# An antibody Fv against a Corynebacterium DUF2218 protein

The starting design was an antibody Fv whose heavy chain (HC) and light chain (LC) lay across the strands and adjoining loops of a DUF2218 domain-containing protein from Corynebacterium. All structures and outcomes here are computed predictions, plausible but untested by measurement.

Target sequence, possibly a single domain of the protein: MLYSHALVLTQRPARYGKQMAAHFAHKLETSWDGEMGTLLFVGRGKDCDDPRFAYEGTAVVTMTCVEQGLDIVIDAPEELLSRFEGVVVRHLVRFGASEDLAVTFEQKQRAE

Starting design: VH: QVQLQQSGPGLVKPSGTLSLTCAVSGASVTSAYSWSWVRQSPGRGLEWIGGILRSGTTLYSPSLKSRVTMSVDQPKNQFSLHLTSVTAADTAVYYCARQERLIQYWGQGTLVTVSS VL: DIQLTQSPSSLSVSVGDRVTITCRASQAIKFLLAWYQQKPGKAPKLLLYAAKVLQSGVPSRFSGSGSGTDFTLTISSLQPEDFATYYCQHTSKKPFFGGGTKVEIK

Predicted structure:
């Protein structure tokens, strides 16, 4: 099973993790505990009128503060990984524009 | 693949110290995940003992906090549990674990008996 | 700290039955709940996380629901290999477990 991973280099990982969770909180189930958070993207089917939810399956974005910055994992059906990489990149790049925040995802194979 | 291998004595005398080590292979002990210890007394449920977050923060169950320490040995790729002043009530199967999410790995379990 | 109360503590069921196990949190925990299966002599196995997302390799007869304080694990049609004890766990920095539910095949 593929998943997406990024390590966002920053001295302010908790600020961006909290900001991501807060931004999505009124549209999605989200959490942030100060060091780790989760965004839960639940699709409403391909026929949904709102294109933000017009897909099948669930994407789970986990953000964890680590020494070098913000560690981000996306667990989703393979066909949705690039879509949610784009969602995360677009929002974090905008939030971190003042420090030119760079977000680069790599798709990795899970052991098992 | 990630594997967790436990080691340590299975018999500890009352008032002694229970010491267990979990060797990690297939991933760095400094990876993005938390590492924890869980125990299960005979015929009872799972009890979270404590864990080490990736930030280095250690958190302990309130009931054990005064007797427990946990540490990471980065060069050996291991993490460890120490529980002091043990009594028969600490007799349990002890598991190390990689906490949270899609990949959840457990050690093989170590029965530790506290007996004179 | 969050306490999790599971019910029932045990149940006896037949193959093919729909099984429902509940987990109640002492405070709202949103969707931050995981479910584990444990068979005698083995380490627990993760079944679901985020209340309802199936772990890879888990049969589709397992499902989860709930948010806030009330959560359920459902087995739509019990199989003989589903005899086990089931635990809920709060996904947090202090990930306390529920007391467990032993499922026995009648």
């Amino acid at each position: 099973m593929l998943y997406s991973h990024a390590l966002v280099l920053t001295q302010r990982p908790a600020r961006y993790g909290k900001q991501m969770a807060a931004h999505f909180a009124h549209k999605l189930e989200t959490s942030w505990d100060g060091e780790m958070g989760t965004l839960l993207f639940v699709g409403r089917g391909k026929d949904c009128d709102d294109p933000r939810f017009a897909y099948e399956g669930t994407a789970v974005v986990t953000m964890t503060c680590v020494e070098q910055g913000l560690d981000i994992v996306i667990d989703a059906p393979e066909e949705l990984l690039s879509r949610f990489e784009g969602v995360v990149v677009r929002h974090l790049v905008r939030f971190g524009a003042s420090e030119d925040l760079a977000v680069t995802f790599e798709q990795k194979q899970r052991a098992e | 693949q990630v594997q967790l291998q436990q080691s340590g004595p299975g018999l500890v005398k009352p008032s002694g110290t229970l010491s267990l080590t979990c060797a990690v292979s297939g991933a760095s002990v400094t990876s993005a995940y938390s590492w924890s210890w869980v125990r299960q007394s005979p015929g009872r449920g799972l009890e979270w003992i404590g864990g080490i977050l990736r930030s280095g923060t250690t958190l302990y169950s309130p009931s054990l906090k005064s007797r427990v320490t946990m540490s990471v040995d980065q060069p050996k790729n291991q993490f460890s549990l120490h529980l002091t002043s043990v009594t028969a009530a600490d007799t349990a199967v002890y598991y190390c674990a990689r906490q949270e999410r899609l990949i959840q790995y457990w050690g093989q379990g170590t029965l530790v008996t506290v007996s004179s | 700290d969050i306490q999790l109360t599971q019910s029932p503590s045990s149940l006896s069921v037949s193959v093919g039955d729909r099984v429902t196990i509940t987990c109640r949190a002492s405070q709202a925990i949103k969707f931050l709940l995981a479910w584990y299966q444990q068979k005698p002599g083995k380490a627990p196995k993760l079944l679901l996380y985020a209340a309802k997302v199936l772990q890879s390799g888990v049969p589709s007869r397992f499902s989860g629901s709930g948010s806030g304080t009330d959560f359920t694990l459902t087995i739509s049609s019990l199989q003989p290999e589903d005899f086990a004890t089931y635990y809920c766990q709060h996904t947090s920095k202090k990930p306390f477990f529920g007391g467990g539910t032993k499922v026995e095949i009648k």

Numbering runs sequentially along each chain, rather than by an antibody scheme. Binder residues are marked HC or LC, and unmarked residues belong to the target.

LC F31 rested against E29, T30, T38 and L40, while LC K30 hydrogen-bonded to the T30 backbone. LC L32 met S31, LC Y49 lay on V60, and LC K93 leaned on D33. HC R54 touched V66 and paired with D71, and HC S55 hydrogen-bonded to E35. HC R101 engaged T62 and formed a salt bridge with D75, close to the like charge of R110.

Each trial modified the incumbent, the best design up to that point, and was compared with it.

## The HC loops and CDR-L2

Trial 1 combined HC A32N with HC R101H, and computed binding went down. The asparagine reached V66, where the alanine had no steady contact. The histidine still lay against T62 but lost the arginine's hydrogen bond to it and the salt bridge with D75. A shorter, largely neutral side chain is a poor partner for aspartate, although the two replacements could not be judged separately. The starting design remained the incumbent.

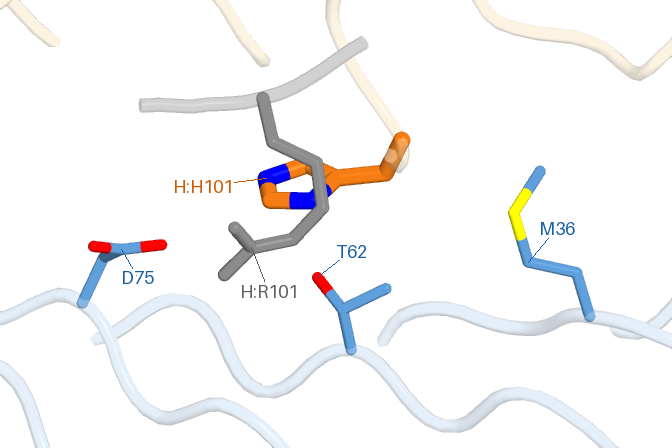
HC R101H near target M36, T62 and D75, with the old binder laid onto the new pose and the old side chain gray, the new one orange and target residues blue. The close-ups each come from a single predicted structure, whose polar contacts are dashed; the text counts only contacts that most of the models share.

Trial 2 introduced LC K52I, and the modelled interface improved. The lysine in CDR-L2 had only grazed V42, whereas the isoleucine lightly touched both L40 and V42. LC K93 also gained a salt bridge with E35. A nonpolar side chain probably suited these hydrophobic strand residues better than a charged one, though the contact was light. This variant became the incumbent.

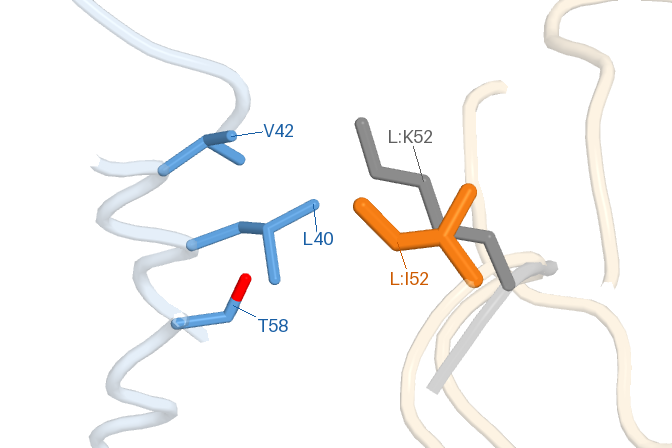
LC K52I beside target L40, V42 and T58.

Trial 3 paired HC Y33L with HC L102Y and was predicted to be deleterious. The leucine preserved the old tyrosine's contacts with M36 and T64, while the new tyrosine brushed D75 and R110, where the old leucine had no steady partner. HC R101 shifted toward M36, giving up its packing on T62 and its salt bridge with D75. That rearrangement may have been the cost, and neither replacement was kept.

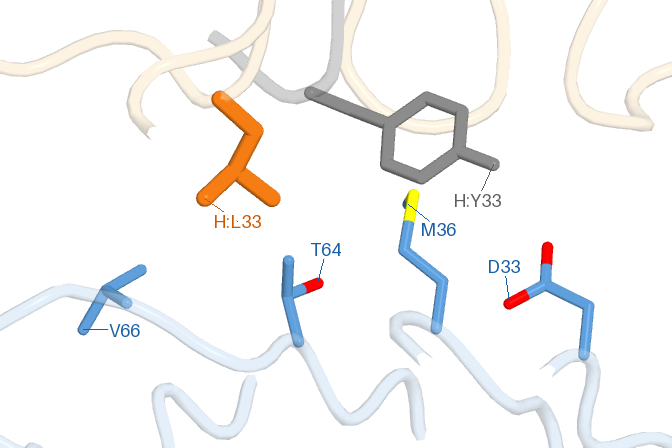
HC Y33L with target D33, M36, T64 and V66.

## The aromatic contacts

In trial 4, HC Y33R and LC Y49I together were expected to reduce affinity sharply. HC Y33 had rested on M36 and T64, and LC Y49 on V60, but the variant could not be placed reliably on the target. One ring had given way to a flexible cation and the other to a smaller branched group. Either could have spoiled the fit, and both were discarded.

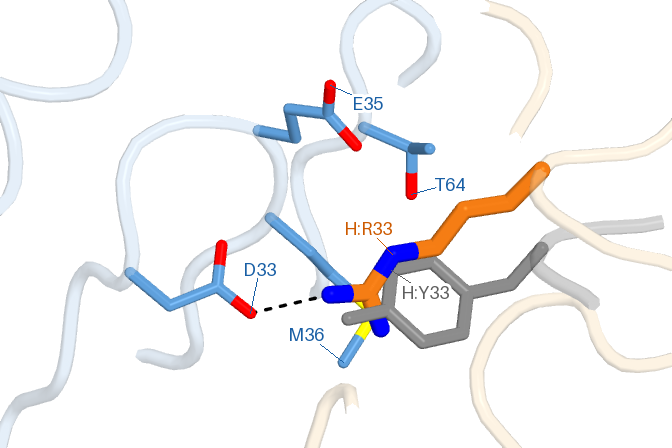
HC Y33R with target D33, E35, M36 and T64.

Trial 5 made HC L53I and LC F31Y, and the modelled interface deteriorated severely. HC L53 had only skimmed E35, whereas LC F31 had been nestled among E29, T30, S31, T38 and L40. No dependable binding arrangement emerged for the variant. An added hydroxyl might be hard to accommodate in so snug a site, but the HC replacement could also have contributed. The incumbent stood.

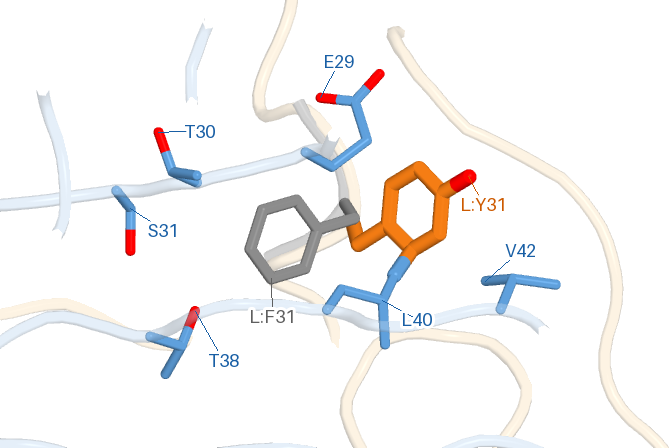
LC F31Y among target E29, T30, S31, T38, L40 and V42.

With LC Y49T and LC K93I, trial 6 was expected to be a much weaker binder. The replacements removed the ring that covered V60 and the charge that paired with E35, and the position of the Fv became uncertain. Threonine offers little surface for packing, and isoleucine cannot form a salt bridge, so either loss was a plausible cause. Neither replacement was retained.

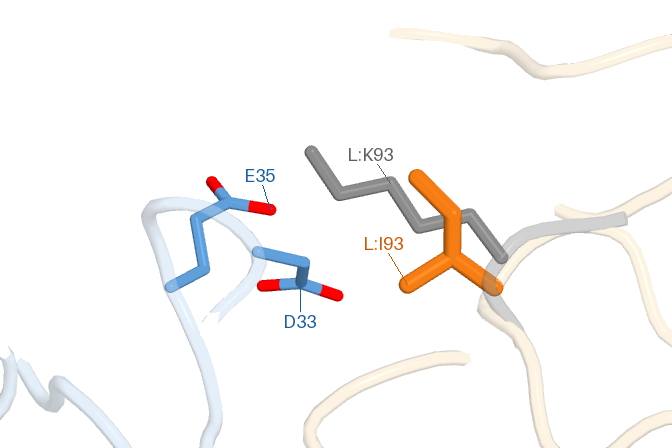
LC K93I near target D33 and E35, with the variant laid onto the earlier design's pose.

Trial 7 tested LC F31K alone, and computed binding fell steeply. Without the phenylalanine spanning E29, T30, S31, T38 and L40, the model found no convincing placement. Lysine might have seemed a good partner for E29, but its thin, charged side chain cannot reproduce a flat nonpolar face. Taken with trial 5, this suggested a site that preferred an unsubstituted ring. LC F31 stayed.

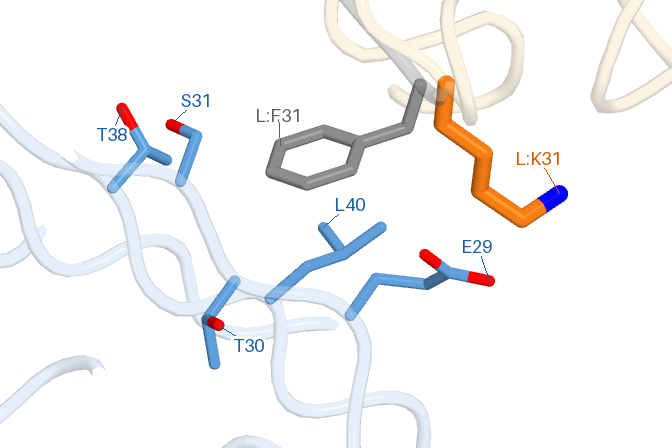
LC F31K near target E29, T30, S31, T38 and L40, with the variant laid onto the earlier design's pose.

## CDR-H3 and the flanks of CDR-L2

Trial 8 introduced HC I103R, which was predicted to be beneficial. The isoleucine had no steady contact, while the longer arginine just reached Y3, Q109, R110 and A111. Elsewhere, LC Y49 gained a hydrogen bond to D75, HC Y33 settled against D33, and HC R101 no longer sat near the like charge of R110. LC V53 and LC S56 lost contacts with T58 and M1, respectively. Since the arginine's own contacts were faint, the gain may have come from this wider adjustment. The variant became the incumbent.

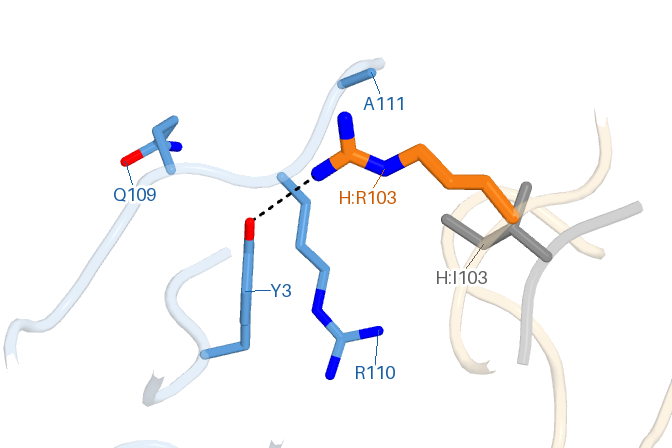
HC I103R near target Y3, Q109, R110 and A111.

LC Y49M, in trial 9, was expected to reduce affinity. The tyrosine had both covered V60 and hydrogen-bonded to D75, but the methionine held no steady contact. HC Y33 also left D33 for D71, and HC R101 moved from T62 to H5. A rigid ring with a polar tip apparently suited this mixed surface better than a flexible nonpolar chain, consistent with the trials containing isoleucine or threonine here. The tyrosine was kept.

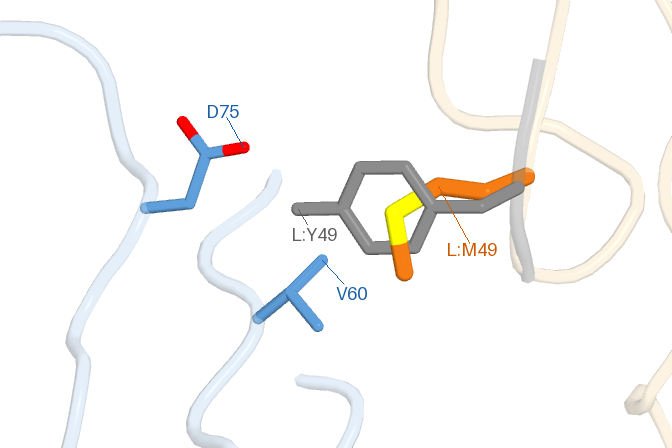
LC Y49M beside target V60 and D75.

Trial 10 made LC S56R and was predicted to be neutral. The serine had touched R110, and the arginine kept that contact while extending to M1. HC Y33 lost its packing against D33. The extra reach may have been offset by that loss or by placing a positive charge near R110. The incumbent was unchanged.

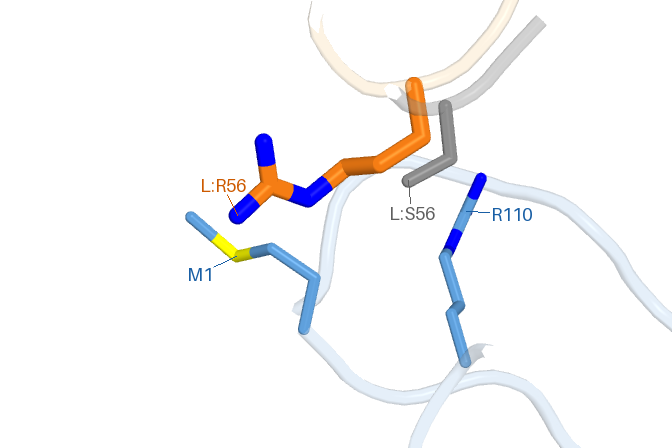
LC S56R beside target M1 and R110.

## Around CDR-L1 and CDR-H2

In trial 11, LC K30H made the modelled interface deteriorate markedly. The lysine had donated a hydrogen bond to the T30 backbone, whereas the histidine merely brushed E29 and T30. New packing by HC R103 on R110 and LC I52 on L40 came with lost packing by HC Y33 on D33 and LC V53 on V60. Histidine probably lacked the reach to satisfy the backbone, and lysine's charge may also have suited nearby E29. The replacement was dropped.

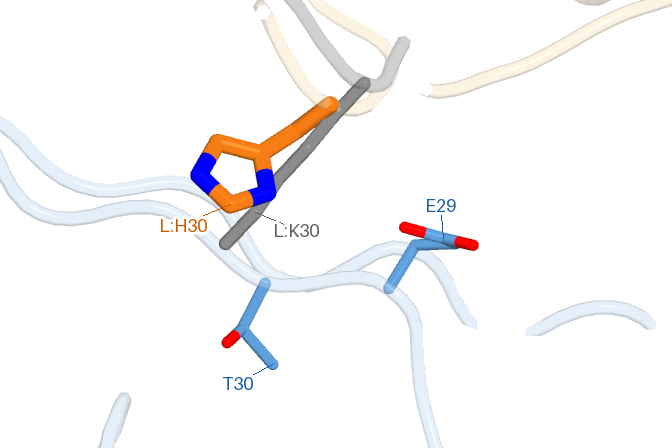
LC K30H beside target E29 and T30.

Trial 12 combined HC R54Y with LC Y49M and was expected to be a weaker binder. The arginine had hydrogen-bonded to the C65 backbone and lain along C65, V66 and E67, while the new tyrosine met T64 instead. The methionine touched V60 and D75 this time, but without the hydrogen bond. Because LC Y49M had already been unfavorable alone, the result said little about HC R54Y. Neither was carried forward.

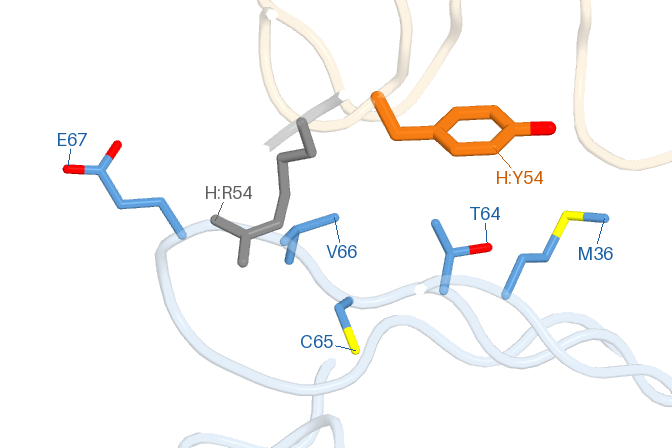
HC R54Y with target M36, T64, C65, V66 and E67.

## Across the central strands

For trial 13, HC S34A and LC V53T, computed binding dropped greatly. Neither serine nor alanine at HC position 34 made steady contact. The valine had sat against V60, whereas the similarly shaped threonine only skimmed L40, T58 and V60. Hydrogen bonds from HC Y33 to D33 and HC S55 to E35 also vanished. A hydroxyl may have suited the hydrophobic patch poorly, but an indirect effect of the alanine could not be excluded. Both were set aside.

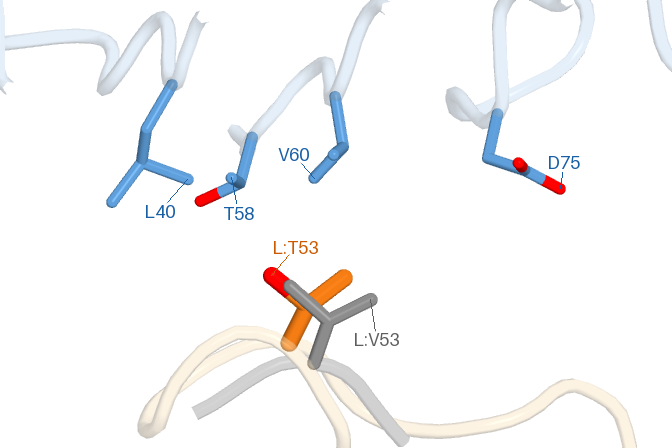
LC V53T near target L40, T58, V60 and D75.

Trial 14 brought together HC Q99R and HC R101G, a pair expected to enhance affinity. The glutamine had no steady contact, and its successor lightly touched M36. HC R101 had by then been lying on T62 and V73 and pairing with D71, whereas the glycine only grazed M36 and T62. HC R103 gained packing against R110, and LC Y49 lost its hydrogen bond to D75.

These contacts did not readily explain the gain. Glycine may have let CDR-H3 settle differently while the new arginine preserved its charge, a combination absent from trial 1. Neither replacement could be credited alone, and both entered the incumbent.

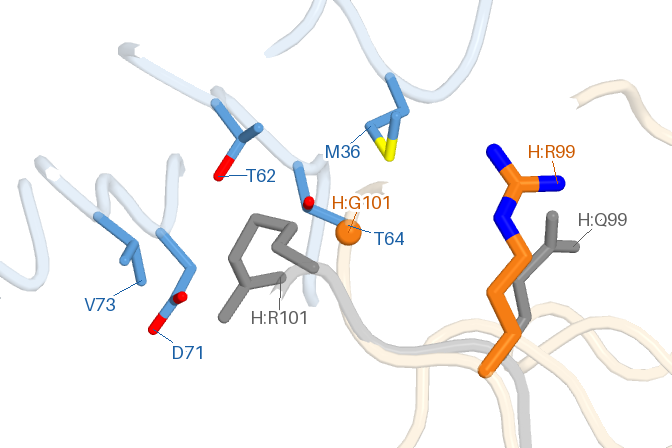
HC R101G and HC Q99R with target M36, T62, T64, D71 and V73.

## The acidic loop

Trial 15, LC I52V with LC K93Y, was predicted to be strongly deleterious. The isoleucine had brushed L40, V42 and T58, but the shorter valine reached only L40. The lysine had lain against D33 and hydrogen-bonded to its backbone, while the tyrosine found no steady partner. HC R54 also lost V66, and HC S55 its bond to E35. As in trial 6, removing a cation from this acidic loop was a plausible but unisolated cause. The incumbent held.

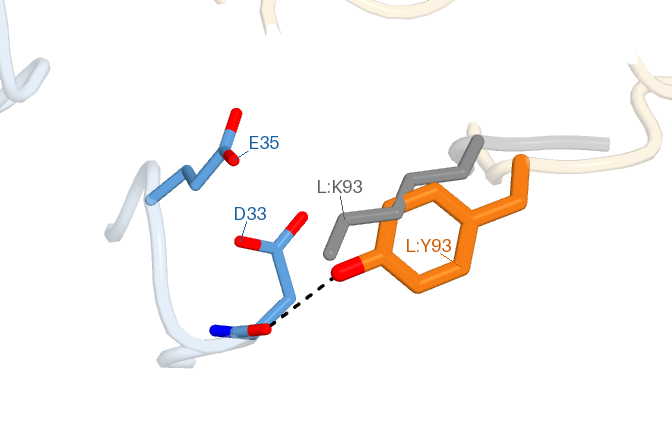
LC K93Y beside target D33 and E35.

Trial 16 tested HC L53N, and computed binding stayed about level. Leucine and asparagine alike made only glancing contact with E35. That glutamate gained a salt bridge with LC K93 and lost its hydrogen bond with HC S55, perhaps an even exchange. The leucine was retained.

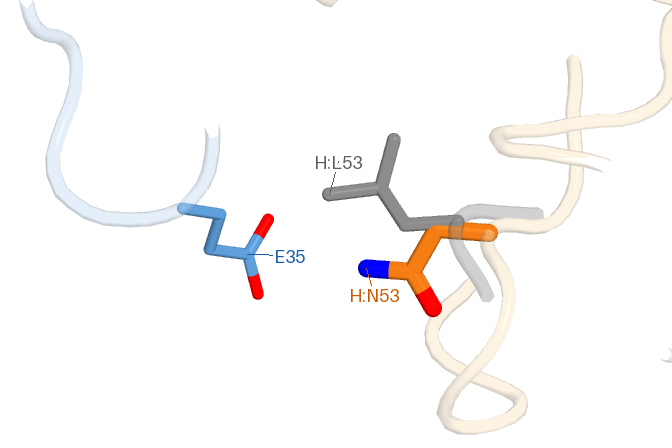
HC L53N beside target E35.

## What the target wants from a binder

The best design was that of trial 14, carrying LC K52I, HC I103R, HC Q99R and HC R101G. It was expected to be a much stronger binder than the start, and its interface was modelled with confidence.

Final design: VH: QVQLQQSGPGLVKPSGTLSLTCAVSGASVTSAYSWSWVRQSPGRGLEWIGGILRSGTTLYSPSLKSRVTMSVDQPKNQFSLHLTSVTAADTAVYYCARREGLRQYWGQGTLVTVSS VL: DIQLTQSPSSLSVSVGDRVTITCRASQAIKFLLAWYQQKPGKAPKLLLYAAIVLQSGVPSRFSGSGSGTDFTLTISSLQPEDFATYYCQHTSKKPFFGGGTKVEIK

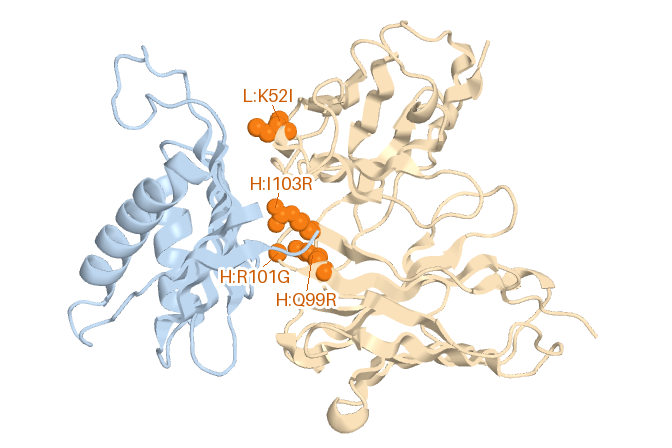
The whole final complex, with the target pale blue, the binder pale orange and side chains that differ from the start as orange spheres.

The predictions favored a phenylalanine at LC position 31 spread over T30, S31, T38 and L40, with LC K30 bonding to the T30 backbone beside it. They favored nonpolar side chains facing L40, V42 and V60, supplied by LC I52, LC V53 and the ring of LC Y49. Around acidic D33 and E35, they favored hydrogen-bond donors: LC K93, HC Y33 and HC S55, although the evidence for these, and for LC V53, came from contacts and paired replacements.

In CDR-H3, the preferred arrangement combined HC R99 and HC G101 with HC R103, which finally formed a salt bridge with D75 despite lying against R110. HC position 53 tolerated asparagine and LC position 56 arginine, without gain. The clearest things to avoid, according to the predictions, were lysine in place of LC F31, histidine in place of LC K30, methionine in place of LC Y49, and a return to lysine at LC position 52.